Designing a minibinder against a BpuSI family endonuclease

The starting design was an 81-residue minibinder with two helices and two strands, set against a BpuSI family type II restriction endonuclease from Morganellaceae, possibly just one domain of it.

Target: MIPKLPSYSDQENSVFHPAFEYALNEALKIRQAEHIEIRKQYQSPTGPIDLILFNTQTQKVILPIEIKRTQSNVRGGGRRQARDYWQNLGTKCETPFYCVSNLELIELFRYDESRPKTSAQQIKLENPIIGSLASSLGDEN

Starting design: MEEVEDLLVEFLASLLEIMEEIAGSPISARVAVRIDGGVLTVDFVLDYDDDSPDDAREIEERLRRITRRLRERAVEILRRR

Computed backbone of the complex, before any changes:
């Protein structure tokens, strides 16, 4: 049986946060990022941030993360909320990144994508499409 | 269930790597990783000024390597069965 990623319609705090936090800890181990901690409900001038990556050496935020239940919430208010967190952290955040996710969709932003750019080139990279999870067994060795 | 967790872990690890790769760049970027209906999609939108076309190309090449590795890891995880 081919596994499928969970889709969340549950409360953000009771179901999604623990699963996301677990996977993020494992990803940090893969990246050997021993000085990076996950902190929950991190207080900011505009309210608590769901999750952050925190650099224990610099004592600064690396990445504010907003967690939403649905893709509509990620694409709607979640992007603005995460951007606002990053902007209001100011010098307390050492990177230009912010993130919003609901497990099925994870968006990482650098800078405010909503601002018009007059000289920008948009490059869409080739998507690695696996098709249905069942059909992936037919891939060339 | 274990395969789902392994896939999510690999997605997040690749996202962290992408963040490291573009952190020093003056360009704006949106990176989206999505699984929908069994299809893995990784979209990049790079937004740079005319002054840095070589930097955008170099970043794109690095991102392509990361996404290719992610695809290979995802296929490997699914084939462990």
């Amino acid at each position: 049986m081919i596994p499928k990623l969970p889709s969340y319609s549950d409360q953000e705090n009771s179901v999604f946060h623990p699963a996301f936090e677990y996977a993020l800890n494992e990803a940090l181990k893969i990246r050997q990022a021993e000085h990076i901690e996950i902190r929950k409900q991190y207080q900011s001038p505009t309210g608590p941030i769901d999750l952050i990556l925190f650099n224990t050496q610099t004592q600064k935020v690396i990445l504010p993360i907003e967690i939403k239940r649905t893709q509509s919430n990620v694409r709607g208010g979640g992007r603005r909320q995460a951007r606002d967190y990053w902007q209001n952290l100011g010098t307390k955040c050492e990177t230009p990144f912010y993130c919003v996710s609901n497990l099925e969709l994870i968006e990482l932003f650098r800078y405010d994508e909503s601002r018009p750019k007059t000289s920008a080139q948009q490059i869409k990279l080739e998507n690695p499409i696996i098709g249905s999870l069942a059909s992936s067994l037919g891939d060339e060795n | 269930m274990e395969e789902v967790e392994d896939l999510l872990v690999e997605f997040l690890a690749s996202l962290l790597e992408i963040m490291e790769e573009i952190a020093g760049s003056p360009i704006s970027a949106r990176v989206a990783v999505r699984i929908d209906g069994g299809v893995l999609t990784v979209d990049f939108v790079l937004d740079y000024d005319d002054d840095s076309p070589d930097d955008a190309r170099e970043i794109e090449e690095r991102l392509r390597r990361i996404t290719r590795r992610l695809r290979e890891r995802a296929v490997e995880i699914l084939r462990r069965r």

The binder's first helix laid L12, L16 and M19 against a largely nonpolar target surface, while its first strand paired with the target's backbone from E104 to R110. Its second strand rested near target K117 to L125. All structures and effects described here were computed, not measured, and real binding may differ.

1. With E3→S in the first helix, the binder was predicted to bind about as strongly. The glutamate had only grazed target P3, and serine made no lasting contact, suggesting that this position contributed little. The working design was unchanged.

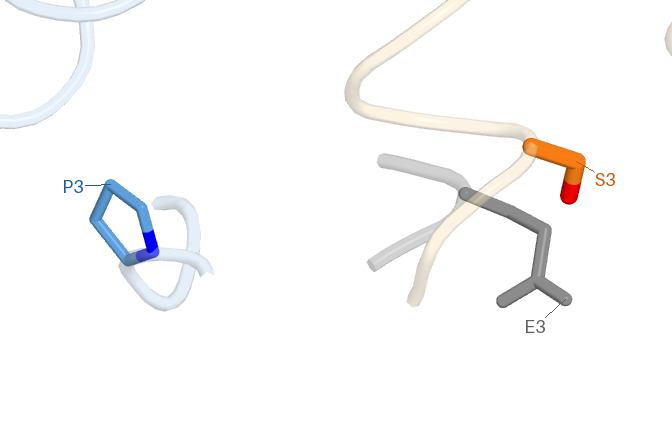
E3→S near target P3, with the old side chain gray, the new one orange and target residues blue. Here and below, any dashes link polar atoms that lie close in one sampled model; some don't hold up in repeat predictions, and the text doesn't count them.

2. R71→K with L78→F, both in the second helix, was predicted to be unfavorable for binding and was dropped. R71 had lacked steady contact, and L78 had brushed target I2, I130 and L133. The candidate could not be placed reliably, leaving the cause unclear.

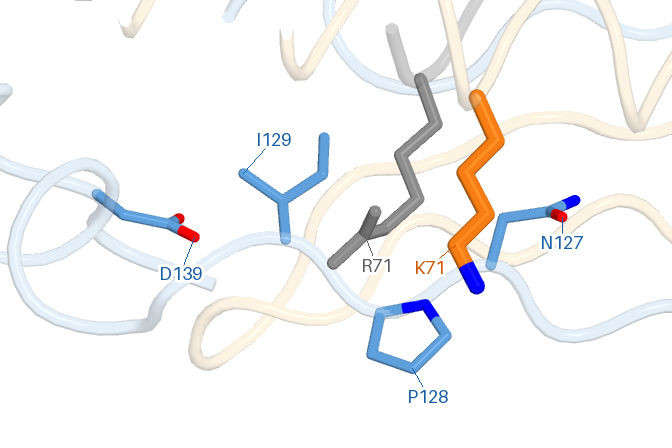
R71→K with target N127, P128, I129 and D139.

3. The predicted consequence of R30→V with R71→K was roughly preserved binding. In the first strand, valine gave up the salt bridge to target E107 but still leaned on target F109, so the bridge seemed dispensable. K71 made no steady contact, and its tolerance here cast suspicion on L78→F in the previous candidate. Neither mutation was kept.

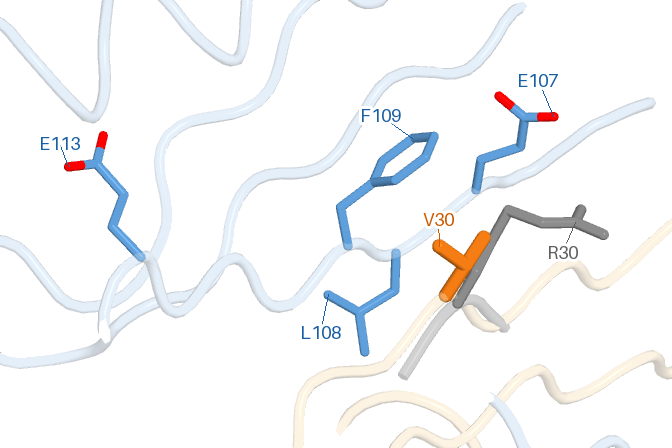
R30→V with target E107, L108 and F109.

4. Given V33→A in the first strand and G38→S in the following loop, the binder was expected to bind about as well. Alanine retained the backbone hydrogen bond to target I106, which needs no particular side chain. Residue 38 moved from skimming target I130 and G131 to skimming A134 as the pose shifted. The working design stood.

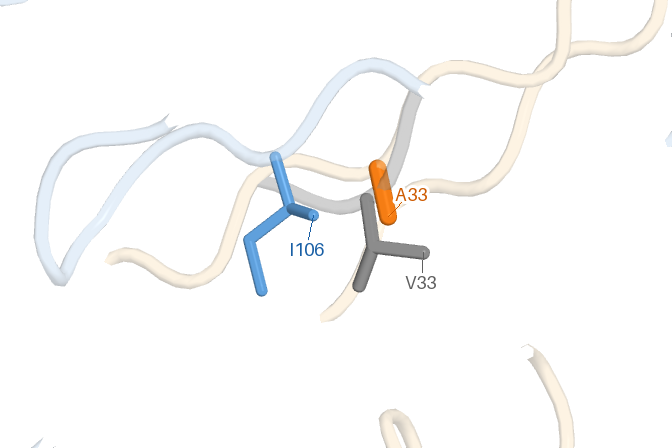
V33→A beside target I106.

5. E20→Q with L63→F proved strongly unfavorable for predicted binding and was discarded. E20, ending the first helix, had formed a salt bridge with target R31, which neutral glutamine cannot do. Binder L63, in the second helix, had no steady target contact, though a larger ring might have disturbed the fold. No reliable pose emerged to distinguish these possibilities.

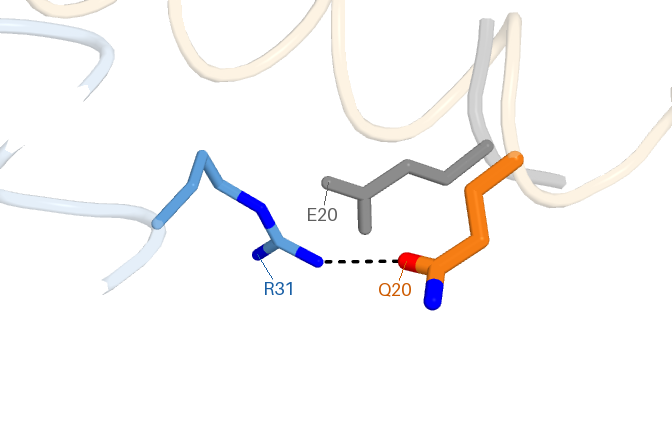
E20→Q beside target R31.

6. The computed consequence of Y48→E with R64→E was greatly weakened binding. Y48 in the second strand had rested on target Q121, while R64 in the second helix had just reached target L125. Losing the ring or adding negative charge may have mattered, but the pose was too uncertain to tell. Both were set aside.

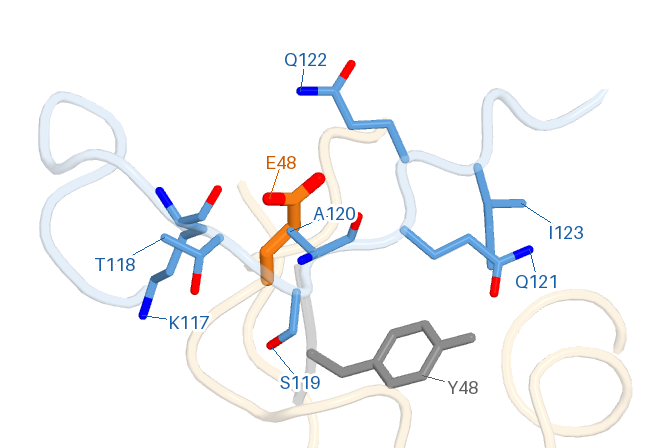
Y48→E, laid onto the earlier design's pose, with target K117 to I123.

7. With F11→W and E17→R in the first helix, the binder was predicted to bind less strongly. Neither ring at position 11 engaged the target steadily. Position 17 still lay against target R31, but a salt bridge had become a meeting of positive charges, the likelier cause. The candidate was dropped.

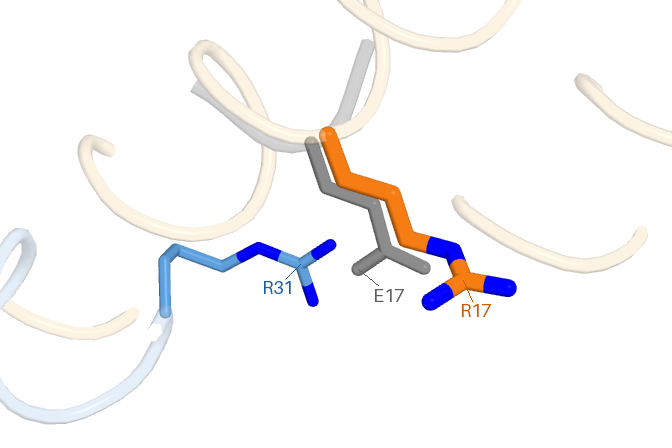
E17→R beside target R31.

8. M19→Y with I35→M was unfavorable for modelled binding and was not retained. M19 in the first helix had nestled against target L63, F97 and L108, whereas the stiffer, more polar tyrosine met I62, T95 and F97. In the first strand, residue 35 lost its backbone hydrogen bond to target E104. The pose shifted, and either mutation could have been responsible.

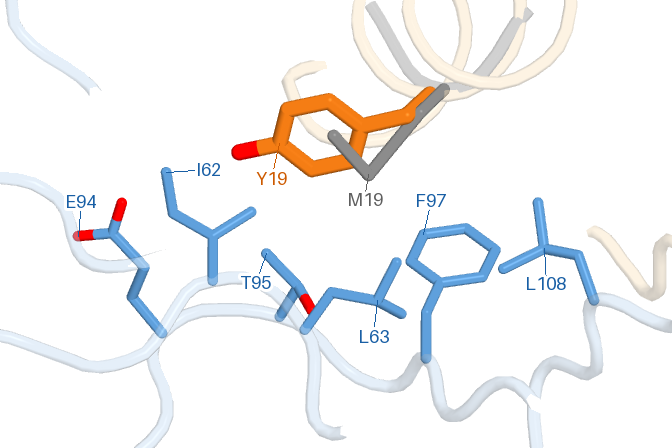
M19→Y among target I62, L63, T95, F97 and L108.

9. The expected consequence of E10→K with V33→K was much weaker binding, and both were discarded. E10 in the first helix had hardly reached target I30, while V33 had paired with the backbone of target I106. A charge beside that nonpolar residue was a plausible cause, especially as alanine had been tolerated, but no dependable pose supported this reading.

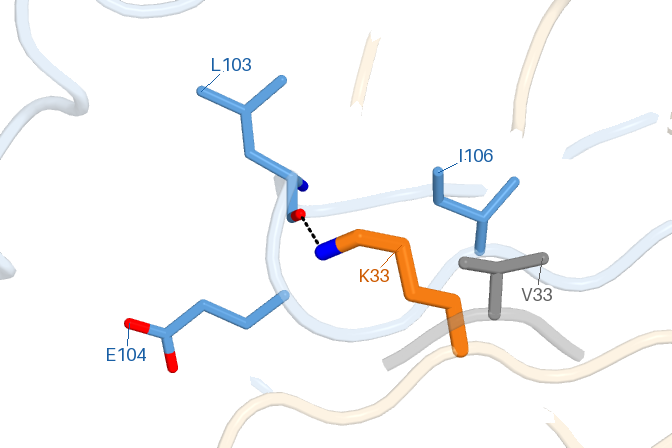
V33→K with target L103, E104 and I106.

10. With L40→Y in the second strand, the binder was predicted to bind about equally well. Leucine had lightly touched target P128, I129 and I130, and tyrosine touched L125, N127 and I130 just as lightly. The extra bulk apparently found no snug site, and leucine stayed.

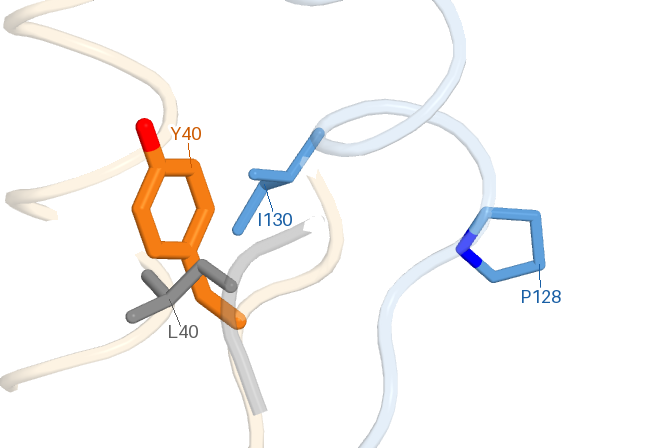
L40→Y near target P128 and I130.

11. A29→F with R34→Q, both in the first strand, was favorable for predicted binding. Phenylalanine kept the backbone hydrogen bond to target R110 and added packing against F97 and R110, although binder I22 lost its contacts with both. Glutamine removed a positive charge near target R75, instead hydrogen bonding to target Q71 and R75 and resting on L105. Either could have helped, and both entered the working design.

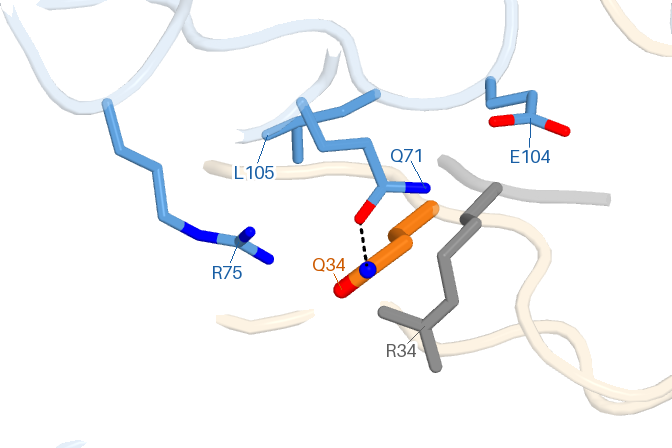
R34→Q with target Q71, R75, E104 and L105.

12. The modelled consequence of F29→Y with D43→N was greatly weakened binding, so neither was kept. Tyrosine retained the contacts with target F97 and R110. In the second strand, asparagine met target Q122 where aspartate had made no steady contact. Binder D49 lost a salt bridge to target R115, but the contacts did not readily explain so large a decline.

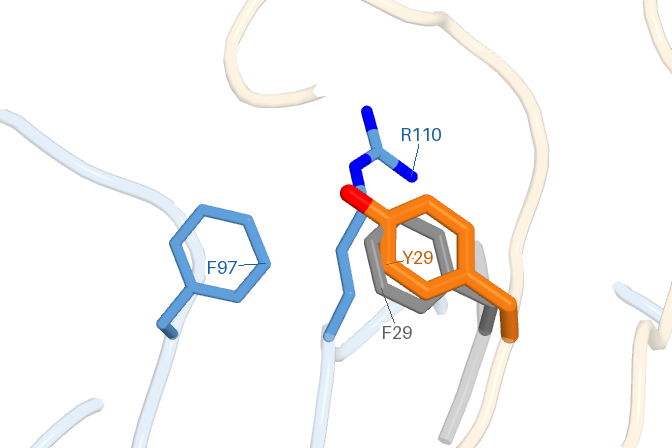
F29→Y with target F97 and R110.

13. Given V33→F and F44→A, the binder was predicted to bind more strongly. F33 kept its backbone bond to target I106 and now packed against that residue too. In the second strand, F44 had by then only grazed target I123, whereas alanine bonded to its backbone and lay against target L125. Binder V42 also gained backbone bonds to target L125 and E126, suggesting that removing the ring let the strands close together. Both mutations were carried forward, their separate shares unknown.

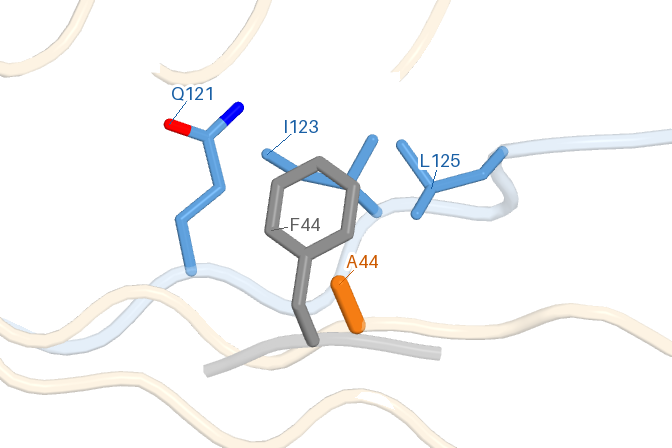
F44→A with target Q121, I123 and L125.

14. V31→H with Q34→R, in the first strand, was computed to be unfavorable for binding and was dropped. Histidine kept the backbone bond to target L108. Arginine forfeited glutamine's hydrogen bonds and again put a positive charge near target R75. This fitted a preference for glutamine, though histidine may also have hurt.

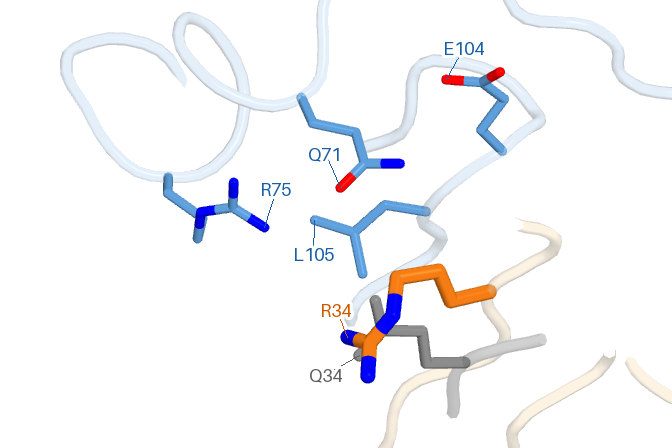
Q34→R with target Q71, R75, E104 and L105.

15. The predicted consequence of S28→A in the first strand was essentially preserved binding. Serine's hydrogen bond to the backbone of target D112 gave way to faint contact with target R110 and D112, so that bond appeared to matter little. Serine remained.

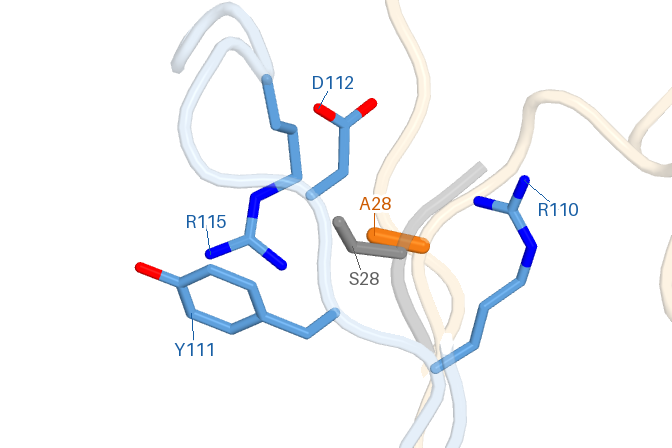
S28→A with target R110, Y111, D112 and R115.

16. With S52→Q in the loop after the second strand, the binder was expected to bind more strongly. Serine had hydrogen bonded to target R115, whereas the longer glutamine lay against it. Binder Y48 gained a backbone bond to target T118 and packing on S119, and binder T41 met target P128, so the benefit may have come from better seating of the strand. The mutation was kept.

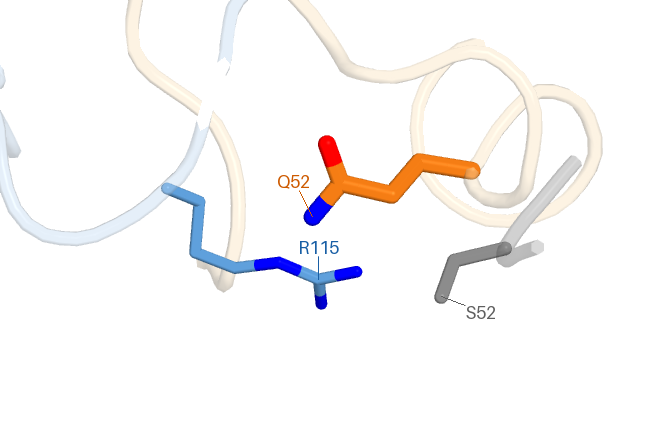
S52→Q beside target R115.

The best design carried A29→F, V33→F, R34→Q, F44→A and S52→Q. It was predicted to bind far better than the start, with a confidently modelled interface.

Final design: MEEVEDLLVEFLASLLEIMEEIAGSPISFRVAFQIDGGVLTVDAVLDYDDDQPDDAREIEERLRRITRRLRERAVEILRRR

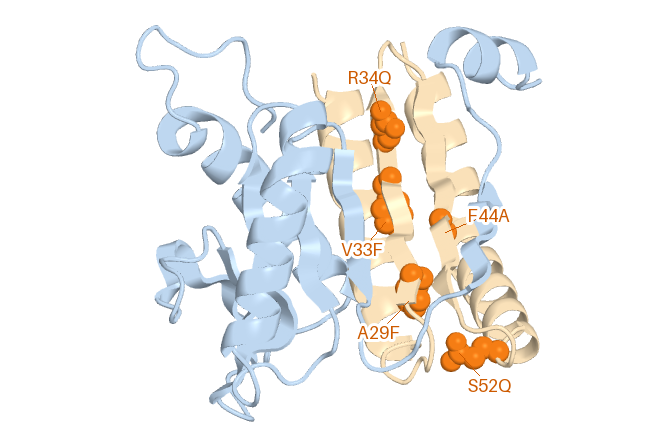
The final complex, with the target pale blue, the binder pale orange and side chains differing from the start as orange spheres.

The predictions favored a nonpolar first helix, with binder L12, L16 and M19 covering target F20, L24, L28, L63 and F97, and with acidic binder E17 and E20 facing target R31. Along the first strand, they favored phenylalanines at binder positions 29 and 33, against target F97 and I106, and neutral glutamine at 34, beside target R75. A small residue at binder position 44 accompanied extensive backbone pairing between the second strand and target T118 to I129, and glutamine at 52 suited target R115.

Predicted binding fell in candidates that put positive charge near target R31, R75 or I106, placed tyrosine at binder position 19 or 29, or removed binder E20 or Y48. Each of those changes came with a second mutation, so they are best treated as provisional things to avoid.